The target is a globin from Roseiflexaceae.

Target sequence: MMTFETWLEQAGPQIAYLIDDRREPICDAVTNRLTTAFPSLCFDSSRPDAVEFQQHTFKETPRRFHRLIQVVLRFQTTLVIEREYRWGWAIMPRYGVARHHMISHARWYFDTVRLTGLLGRDDLAQLDQLAARVLQIIDQITAAAPPTLQRPEPPAISNGHRANGRMPHA

Starting minibinder: GLVTYEDALKLVDIVAPDEKEKKKLEGAVAELYSKSDPVPDKELRKALKKVFESKNFPFFFFNKFFLN

Computed backbone of the complex, before any changes:
């Protein structure tokens, strides 16, 4: 059996292509699961457009995760997952998004891809390994209390300085 | 295989979440293709991977909640 790293390098772009061809039904199925499981999750009930904002967010979230996974498969990088979720974990809990929401969403995306029947047995086993690695990254980041958005203590080794003269994030 | 400039831009359209990300990726493609066209697929993907892993690359999964 080829290693996961070799599989990702050799097959990742073709797997990404097959999955992207089914983007809309995959993402719609994930939206339906999110809506069914978390009907009361509201990202900002104070907005005058709160219902539309919630509906848009549940529609967009799987599509944005899909693009993140497209990057992972096509360019053989999970660093993008780590970066996104460290940022997200600092922000999303203030809007009522808990660890289990983030984990369920990512898990249901991979479950839905598996159920498409697009992939043969060996590719499914490797996709399951990809899913486990992505979920492990999310799980490890969200195991600690959400960080503050105060930026005086950068990560000790990987980033010695504020990255930036670049665009602020909210 | 070898990838033309035009096909590289199509790949960018597939993977770019929004216009800001698209512009950064297109800039890297333009720089790479200024040297030769077509370019090996592996070289193109290496160049784009470097952009996605850049500390300056905008957040594109969670950014929608906070850029109103």
């Amino acid at each position: 059996m080829m290693t996961f790293e070799t599989w990702l390098e050799q097959a990742g772009p073709q797997i990404a292509y097959l999955i992207d061809d089914r983007r809309e039904p995959i993402c719609d199925a994930v939206t339906n699961r999110l809506t069914t499981a978390f009907p009361s999750l509201c990202f900002d009930s104070s907005r005058p457009d709160a219902v539309e904002f919630q509906q848009h967010t549940f529609k967009e979230t799987p599509r944005r995760f899909h693009r993140l996974i497209q990057v992972v498969l096509r360019f053989q990088t999970t660093l993008v997952i780590e970066r996104e979720y460290r940022w997200g974990w600092a922000i999303m809990p203030r809007y009522g998004v808990a660890r289990h929401h983030m984990i369920s969403h990512a898990r249901w995306y991979f479950d839905t891809v598996r159920l498409t029947g697009l992939l043969g047995r060996d590719d499914l086993a490797q996709l399951d390994q990809l899913a486990a690695r992505v979920l492990q990254i999310i799980d490890q980041i969200t195991a600690a209390a959400p960080p503050t958005l105060q930026r005086p203590e950068p990560p000790a080794i990987s980033n010695g300085h504020r990255a930036n003269g670049r665009m602020p994030h909210a | 295989g070898l990838v033309t400039y035009e096909d590289a831009l199509k790949l960018v359209d597939i993977v770019a979440p929004d216009e800001k990300e698209k512009k950064k990726l297109e800039g890297a493609v333009a720089e790479l293709y200024s040297k030769s066209d077509p370019v090996p697929d592996k070289e193109l993907r290496k160049a784009l991977k470097k952009v996605f892993e850049s500390k300056n690359f905008p957040f594109f999964f969670f950014n929608k909640f906070f850029l109103n």

Every structure here is computer-generated, and every effect on binding is predicted from those structures rather than measured.

The N63D variant shows essentially unchanged predicted binding. The binder settles a little differently, but neither asparagine nor aspartate at this loop position holds a lasting contact with the target. The starting design remains the incumbent, the best so far and the basis for the next variant.

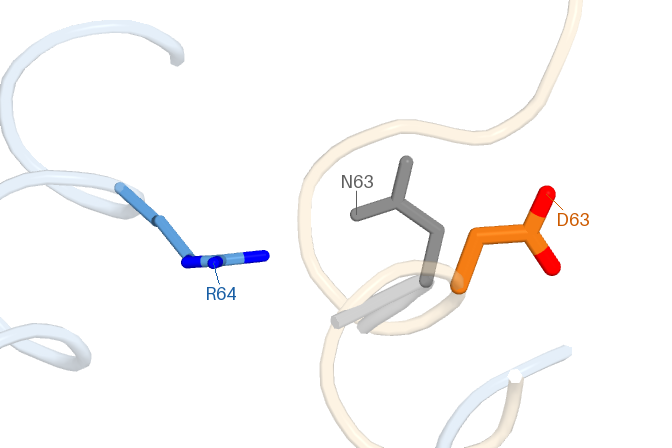
N63D beside target R64, with the old side chain in gray, the new one in orange and the target in blue. These views use one predicted model apiece and draw its polar contacts as dashes; the text counts only contacts that most of the models share.

From what the model says, L48I likely has little effect on binding. Both isomers lie against target F75 from the binder's third helix, so moving the branch point seems to preserve this hydrophobic contact. The incumbent stays.

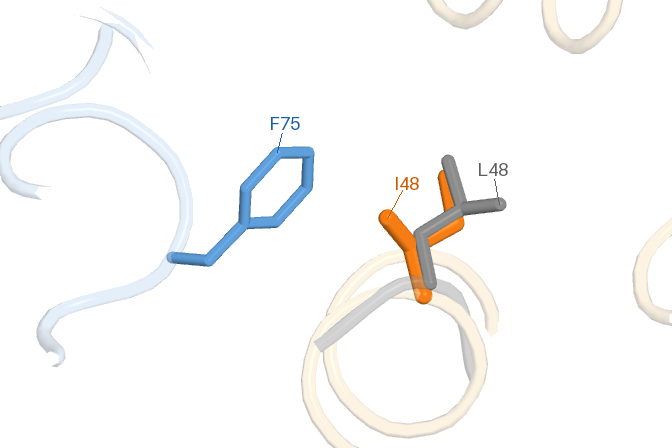
L48I with target F75.

Under the F61L+F62W variant, interaction with the target is expected to be largely unaffected. In the binder's C-terminal loop, the smaller L61 keeps target R64, F65 and Y85 but gives up T61, L68 and H105, while the larger W62 adds target W87. Both still hydrogen-bond to target E84. Loss and gain may cancel, and neither replacement is kept.

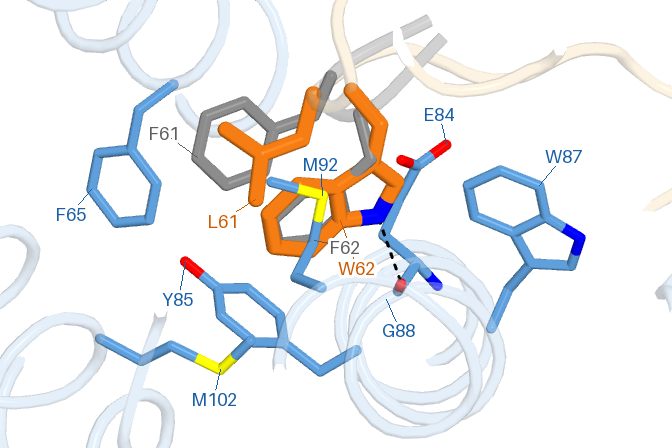
F61L+F62W with target F65, E84, Y85, W87, G88, M92 and M102.

The A16Y variant shows about the same modelled binding. This loop residue trades a backbone hydrogen bond to target R67 for side-chain packing against it. The binder moves, and its F52 and S54 lose their backbone bonds to target R83, so the added bulk brings no net gain and is dropped.

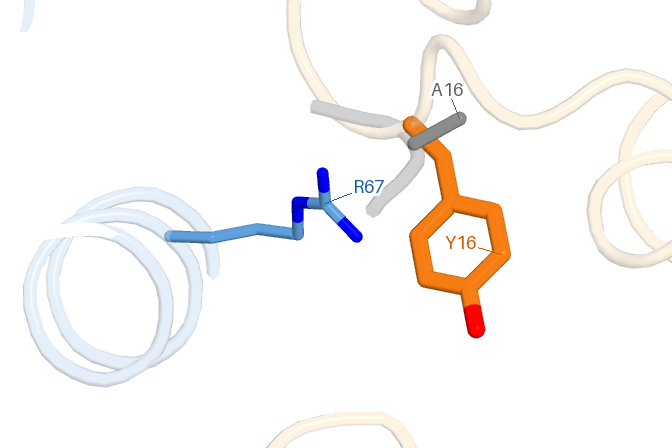
A16Y with target R67.

According to the model, I14V+N56Q likely leaves binding much as it is. In the first helix, I14 bonds through its backbone to target R67, whereas V14 only grazes that area. Loop position 56 has no persistent contact with either amide. Both sites appear peripheral, and the incumbent stands.

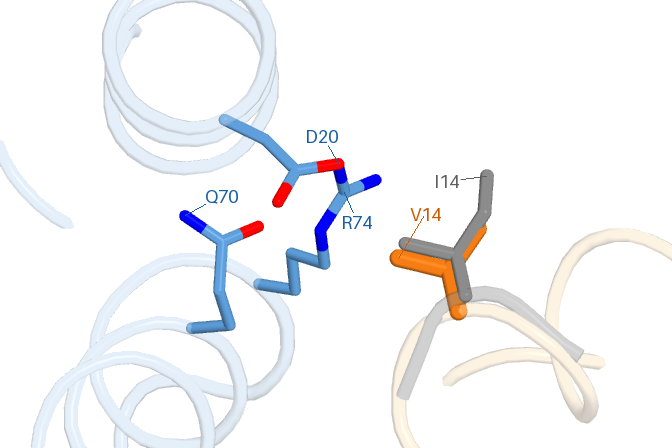
I14V with target D20, Q70 and R74.

With D13E+N63Y, interaction is predicted to be about as favourable as before. Position 13 in the first helix loses a faint contact with target R67. The new Y63 ring meets target W87 and binder F66 reaches target F43, but binder F61 leaves target L68. This exchange of contacts is not carried forward.

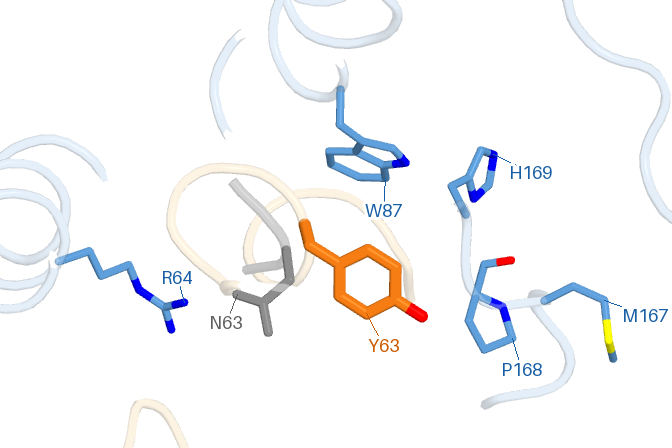
N63Y with target R64, W87, M167, P168 and H169.

The L11Y variant shows sharply reduced predicted binding. From the first helix, L11 rests against target R74 and F75, while tyrosine retains only F75. Farther away, binder F62 loses its backbone bond to target E84. A long ring with a polar tip probably fits this spot poorly, and leucine stays.

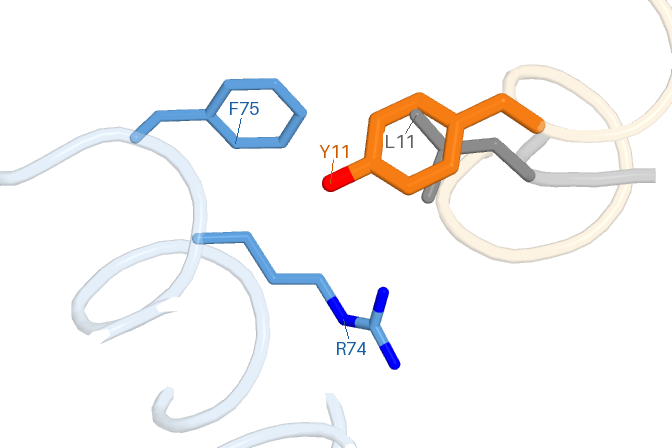
L11Y with target R74 and F75.

From what the model says, E53D likely diminishes binding greatly. Aspartate in the third helix still hydrogen-bonds to target T77 and touches L79, but no longer lies along T77, and binder K49 loses its bond to the backbone of target Q76. The charge is the same, so glutamate's extra methylene seems to supply needed reach. E53 is retained.

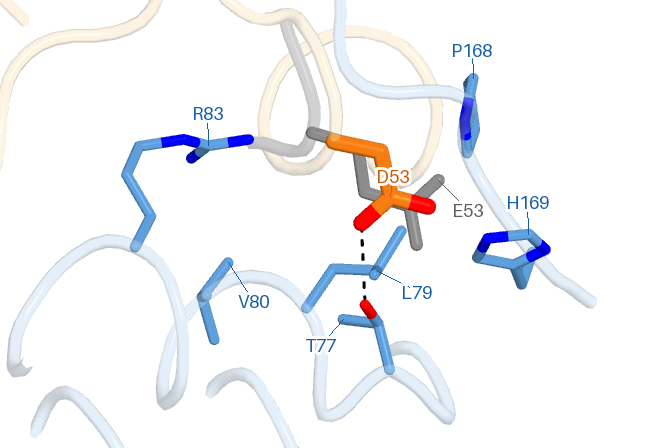
E53D with target T77, L79, V80, R83, P168 and H169.

Under the F52E variant, interaction is predicted to be strongly disfavoured. In the third helix, F52 covers target V71 and F75 and bonds through its backbone to R83. With glutamate, the model cannot place the binder reliably, plausibly because burying a charge against hydrophobic residues is costly. The variant is discarded.

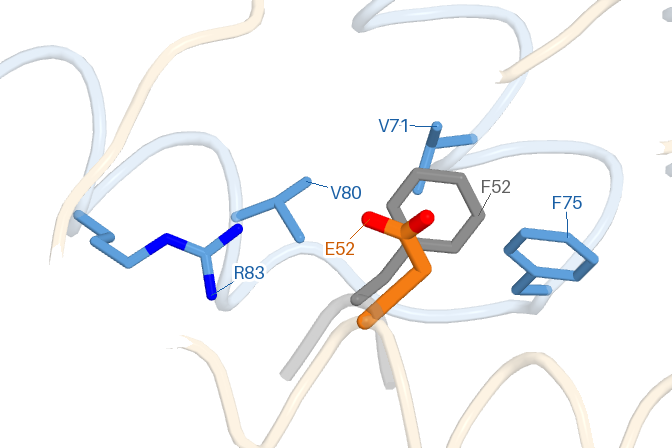
F52E with target V71, F75, V80 and R83.

The K49S+F66H variant shows much weaker predicted binding. In the incumbent, K49 of the third helix lies across target F75 and bonds to the Q76 backbone, while loop residue F66 nestles among target I91, M92 and Y95. No dependable binding geometry emerges for the variant. Either the short serine or the more polar histidine could be responsible, and neither is kept.

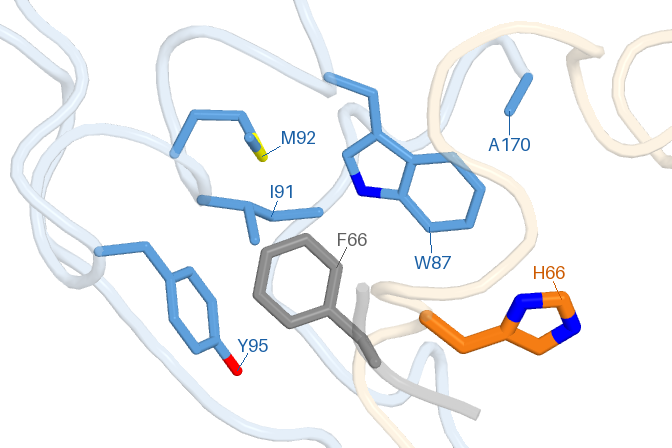
F66H with target W87, I91, M92, Y95 and A170.

By the model's account, F52L+N63D likely enhances binding. L52 gives up target V71 but keeps the F75 contact and the backbone bond to R83, and D63 now touches target R64. As the binder repositions, its K49 and E53 gain hydrogen bonds involving target F75 and R83, respectively, and its F59 moves from target R83 and W87 toward L68.

Since N63D alone is neutral, the gain probably needs the leucine, which may allow closer seating while staying hydrophobic. Whether it also needs the aspartate is untested. This variant becomes the incumbent.

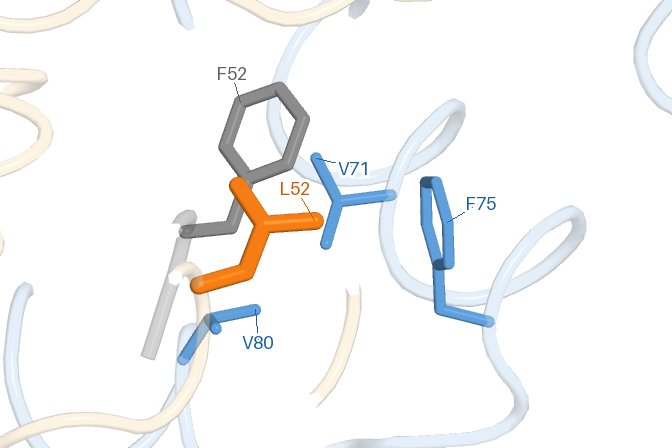
F52L with target V71, F75 and V80.

Under D18E+K49F, interaction is expected to be heavily disfavoured. Loop position 18 stays clear of the target. F49 touches target F75 and T77, but a phenyl ring cannot donate lysine's hydrogen bonds to the F75 and Q76 backbone. The binder shifts, and its E53 lets go of target T77. Losing lysine is the likelier cause, though it is not isolated, and the incumbent stays.

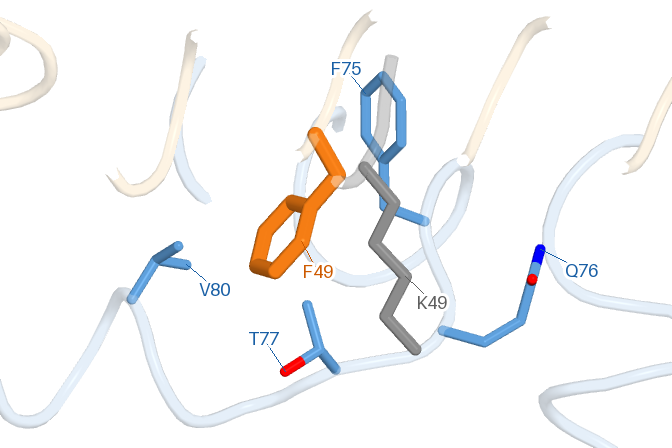
K49F with target F75, Q76, T77 and V80.

The R45L variant shows a large drop in modelled binding. Arginine and leucine both contact target F75 from the third helix, so the contacts do not explain the loss. Arginine is kept.

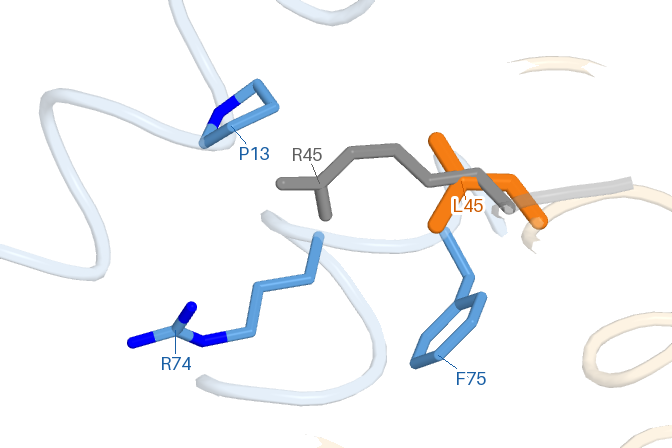
R45L with target P13, R74 and F75.

From what the model says, A16P+L48F likely weakens binding severely. P16 loses alanine's light contact with target R67. F48 still meets target F75, but binder K49 is parted from that residue and binder L11 from target R74. The ring may crowd a site that accepts leucine or isoleucine, or proline may distort its loop. Both replacements are dropped.

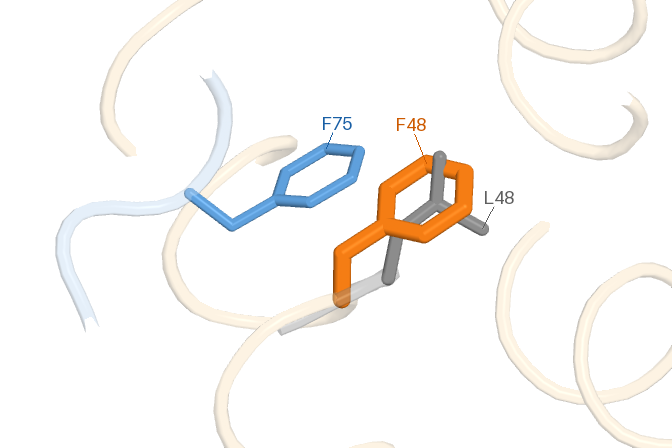
L48F with target F75.

Under the P17E variant, interaction is predicted to be far less favourable. Glutamate keeps this loop's contact with target R67 and adds a salt bridge to it. However, the binder moves, its E53 loses the backbone bond to target R83, and its F59 leaves target L68 and V71. Proline's rigidity may be worth more than the new charge pair, and P17 stays.

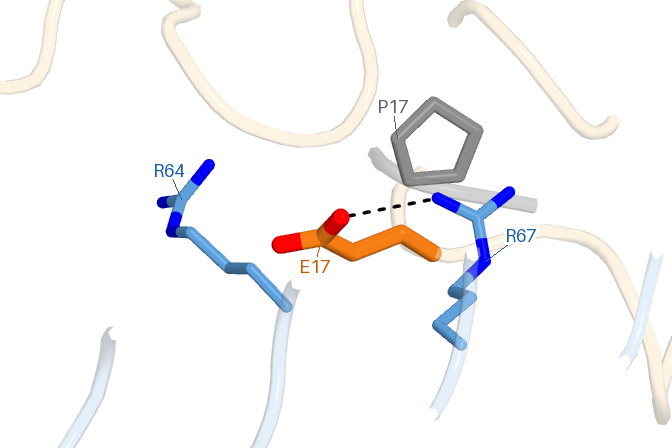
P17E with target R64 and R67.

The E19L+F61N variant shows reduced predicted binding. Position 19, in the second helix, makes no stable contact either way. F61 fills a broad pocket including target F65, L68, Y85 and H105 and bonds to E84, whereas asparagine merely brushes target R64. Binder F62 also loses target Y85 and M102. Given the earlier tolerance of leucine, the pocket seems to need hydrophobic bulk. The incumbent is unchanged.

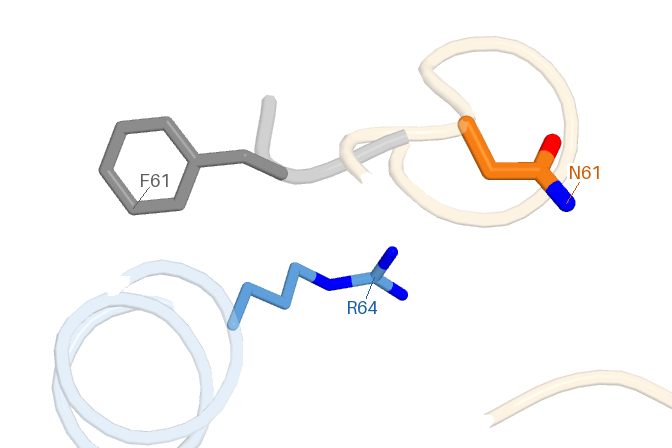
F61N with target R64, the old binder overlaid on the new pose.

The model suggests that F59E+F62L greatly diminishes binding. E59 keeps a backbone bond to target E84 but abandons target L68, V71 and V80 and brings a negative charge near E84. L62 scarcely reaches target I91, leaving the site around Y85, G88, M92 and M102 that phenylalanine or tryptophan fills. Binder F61 loses contacts too. Either replacement could be damaging, and neither is kept.

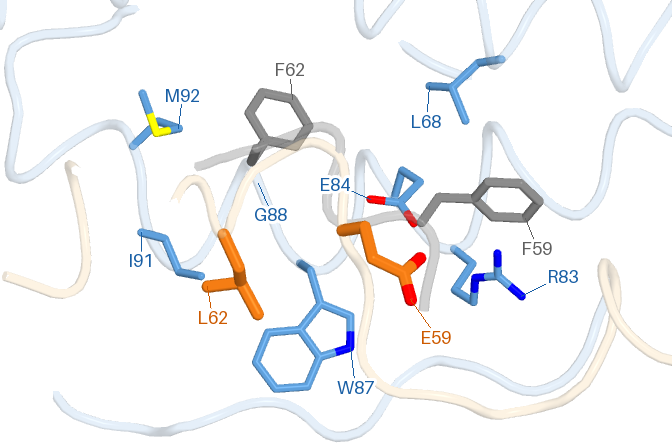
F59E+F62L with target L68, R83, E84, W87, G88, I91 and M92.

Under the K64M variant, interaction is expected to be disfavoured. This loop residue hardly contacts the target in either form, yet the binder shifts, its F61 losing target L68 and its F66 losing target F43 and F53. The effect is presumably indirect, through the loop's shape, and lysine remains.

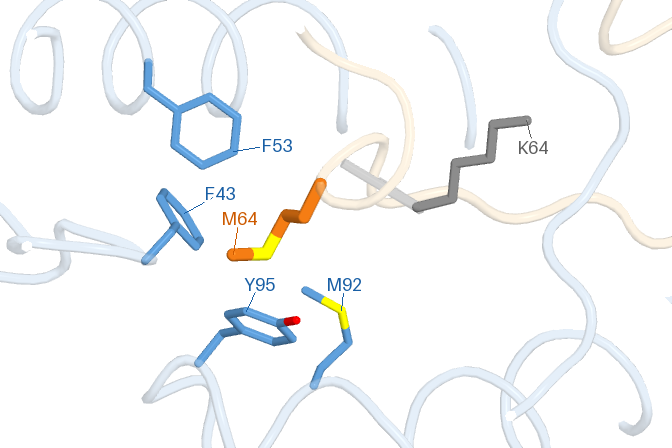
K64M with target F43, F53, M92 and Y95, the old binder overlaid on the new pose.

The F60Y variant shows improved predicted binding. Both residues hydrogen-bond to target E84 through the loop backbone, and the added hydroxyl finds no steady partner, so the contacts leave the gain unexplained. This variant becomes the incumbent.

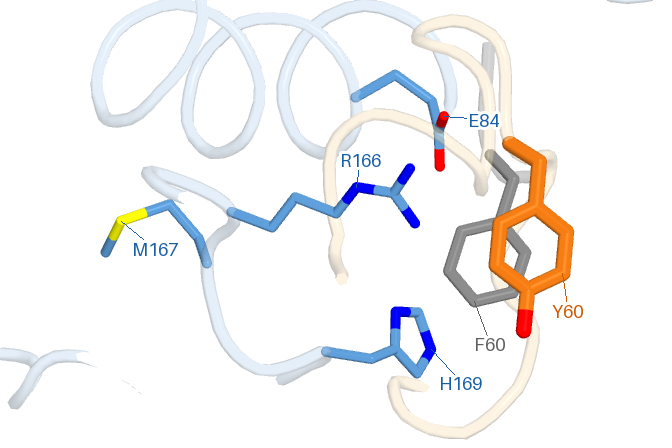
F60Y with target E84, R166, M167 and H169.

The best design overall carries F52L+F60Y+N63D. It is predicted to bind far better than the start, with a confidently modelled interface in which binder D63 forms a salt bridge with target R64.

Final sequence: GLVTYEDALKLVDIVAPDEKEKKKLEGAVAELYSKSDPVPDKELRKALKKVLESKNFPFYFFDKFFLN

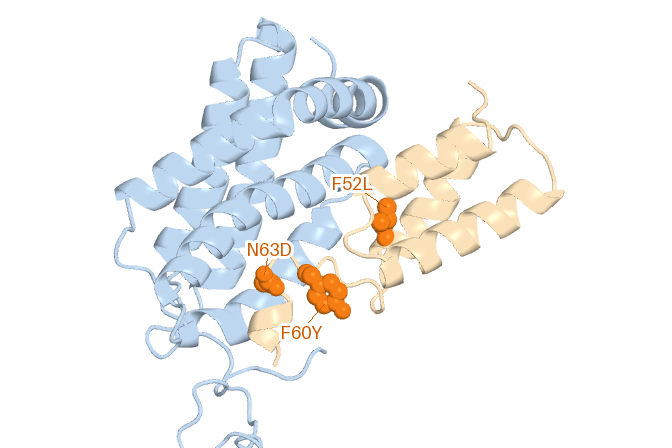
The final complex, with the target in pale blue, the binder in pale orange and the side chains that differ from the start as orange spheres.

The predictions favour a binder that grips two regions of this globin. Around target F75, they prefer moderate hydrophobic side chains: leucine at binder positions 11 and 52, and leucine or isoleucine at 48. Beside these belong the long, charged R45, K49 and E53, which in the final model hydrogen-bond to the backbone of target R74 through Q76 and to T77. The binder's own backbone holds target R83 and E84.

In the second region, the predictions favour large hydrophobic residues in the binder's C-terminal loop: F59 against target L68, V71 and V80, F61 near target F65 and Y85, an aromatic at 62 by target G88 and M102, and F66 by target M92 and Y95. Tyrosine is preferred at 60, and aspartate at 63 suits target R64.

The models discourage polar or charged replacements at these hydrophobic sites, extra bulk at 11 and possibly 48, and a shorter side chain at 53. They also favour keeping binder P17 and K64, whose replacement disturbs contacts elsewhere despite their small direct share of the interface.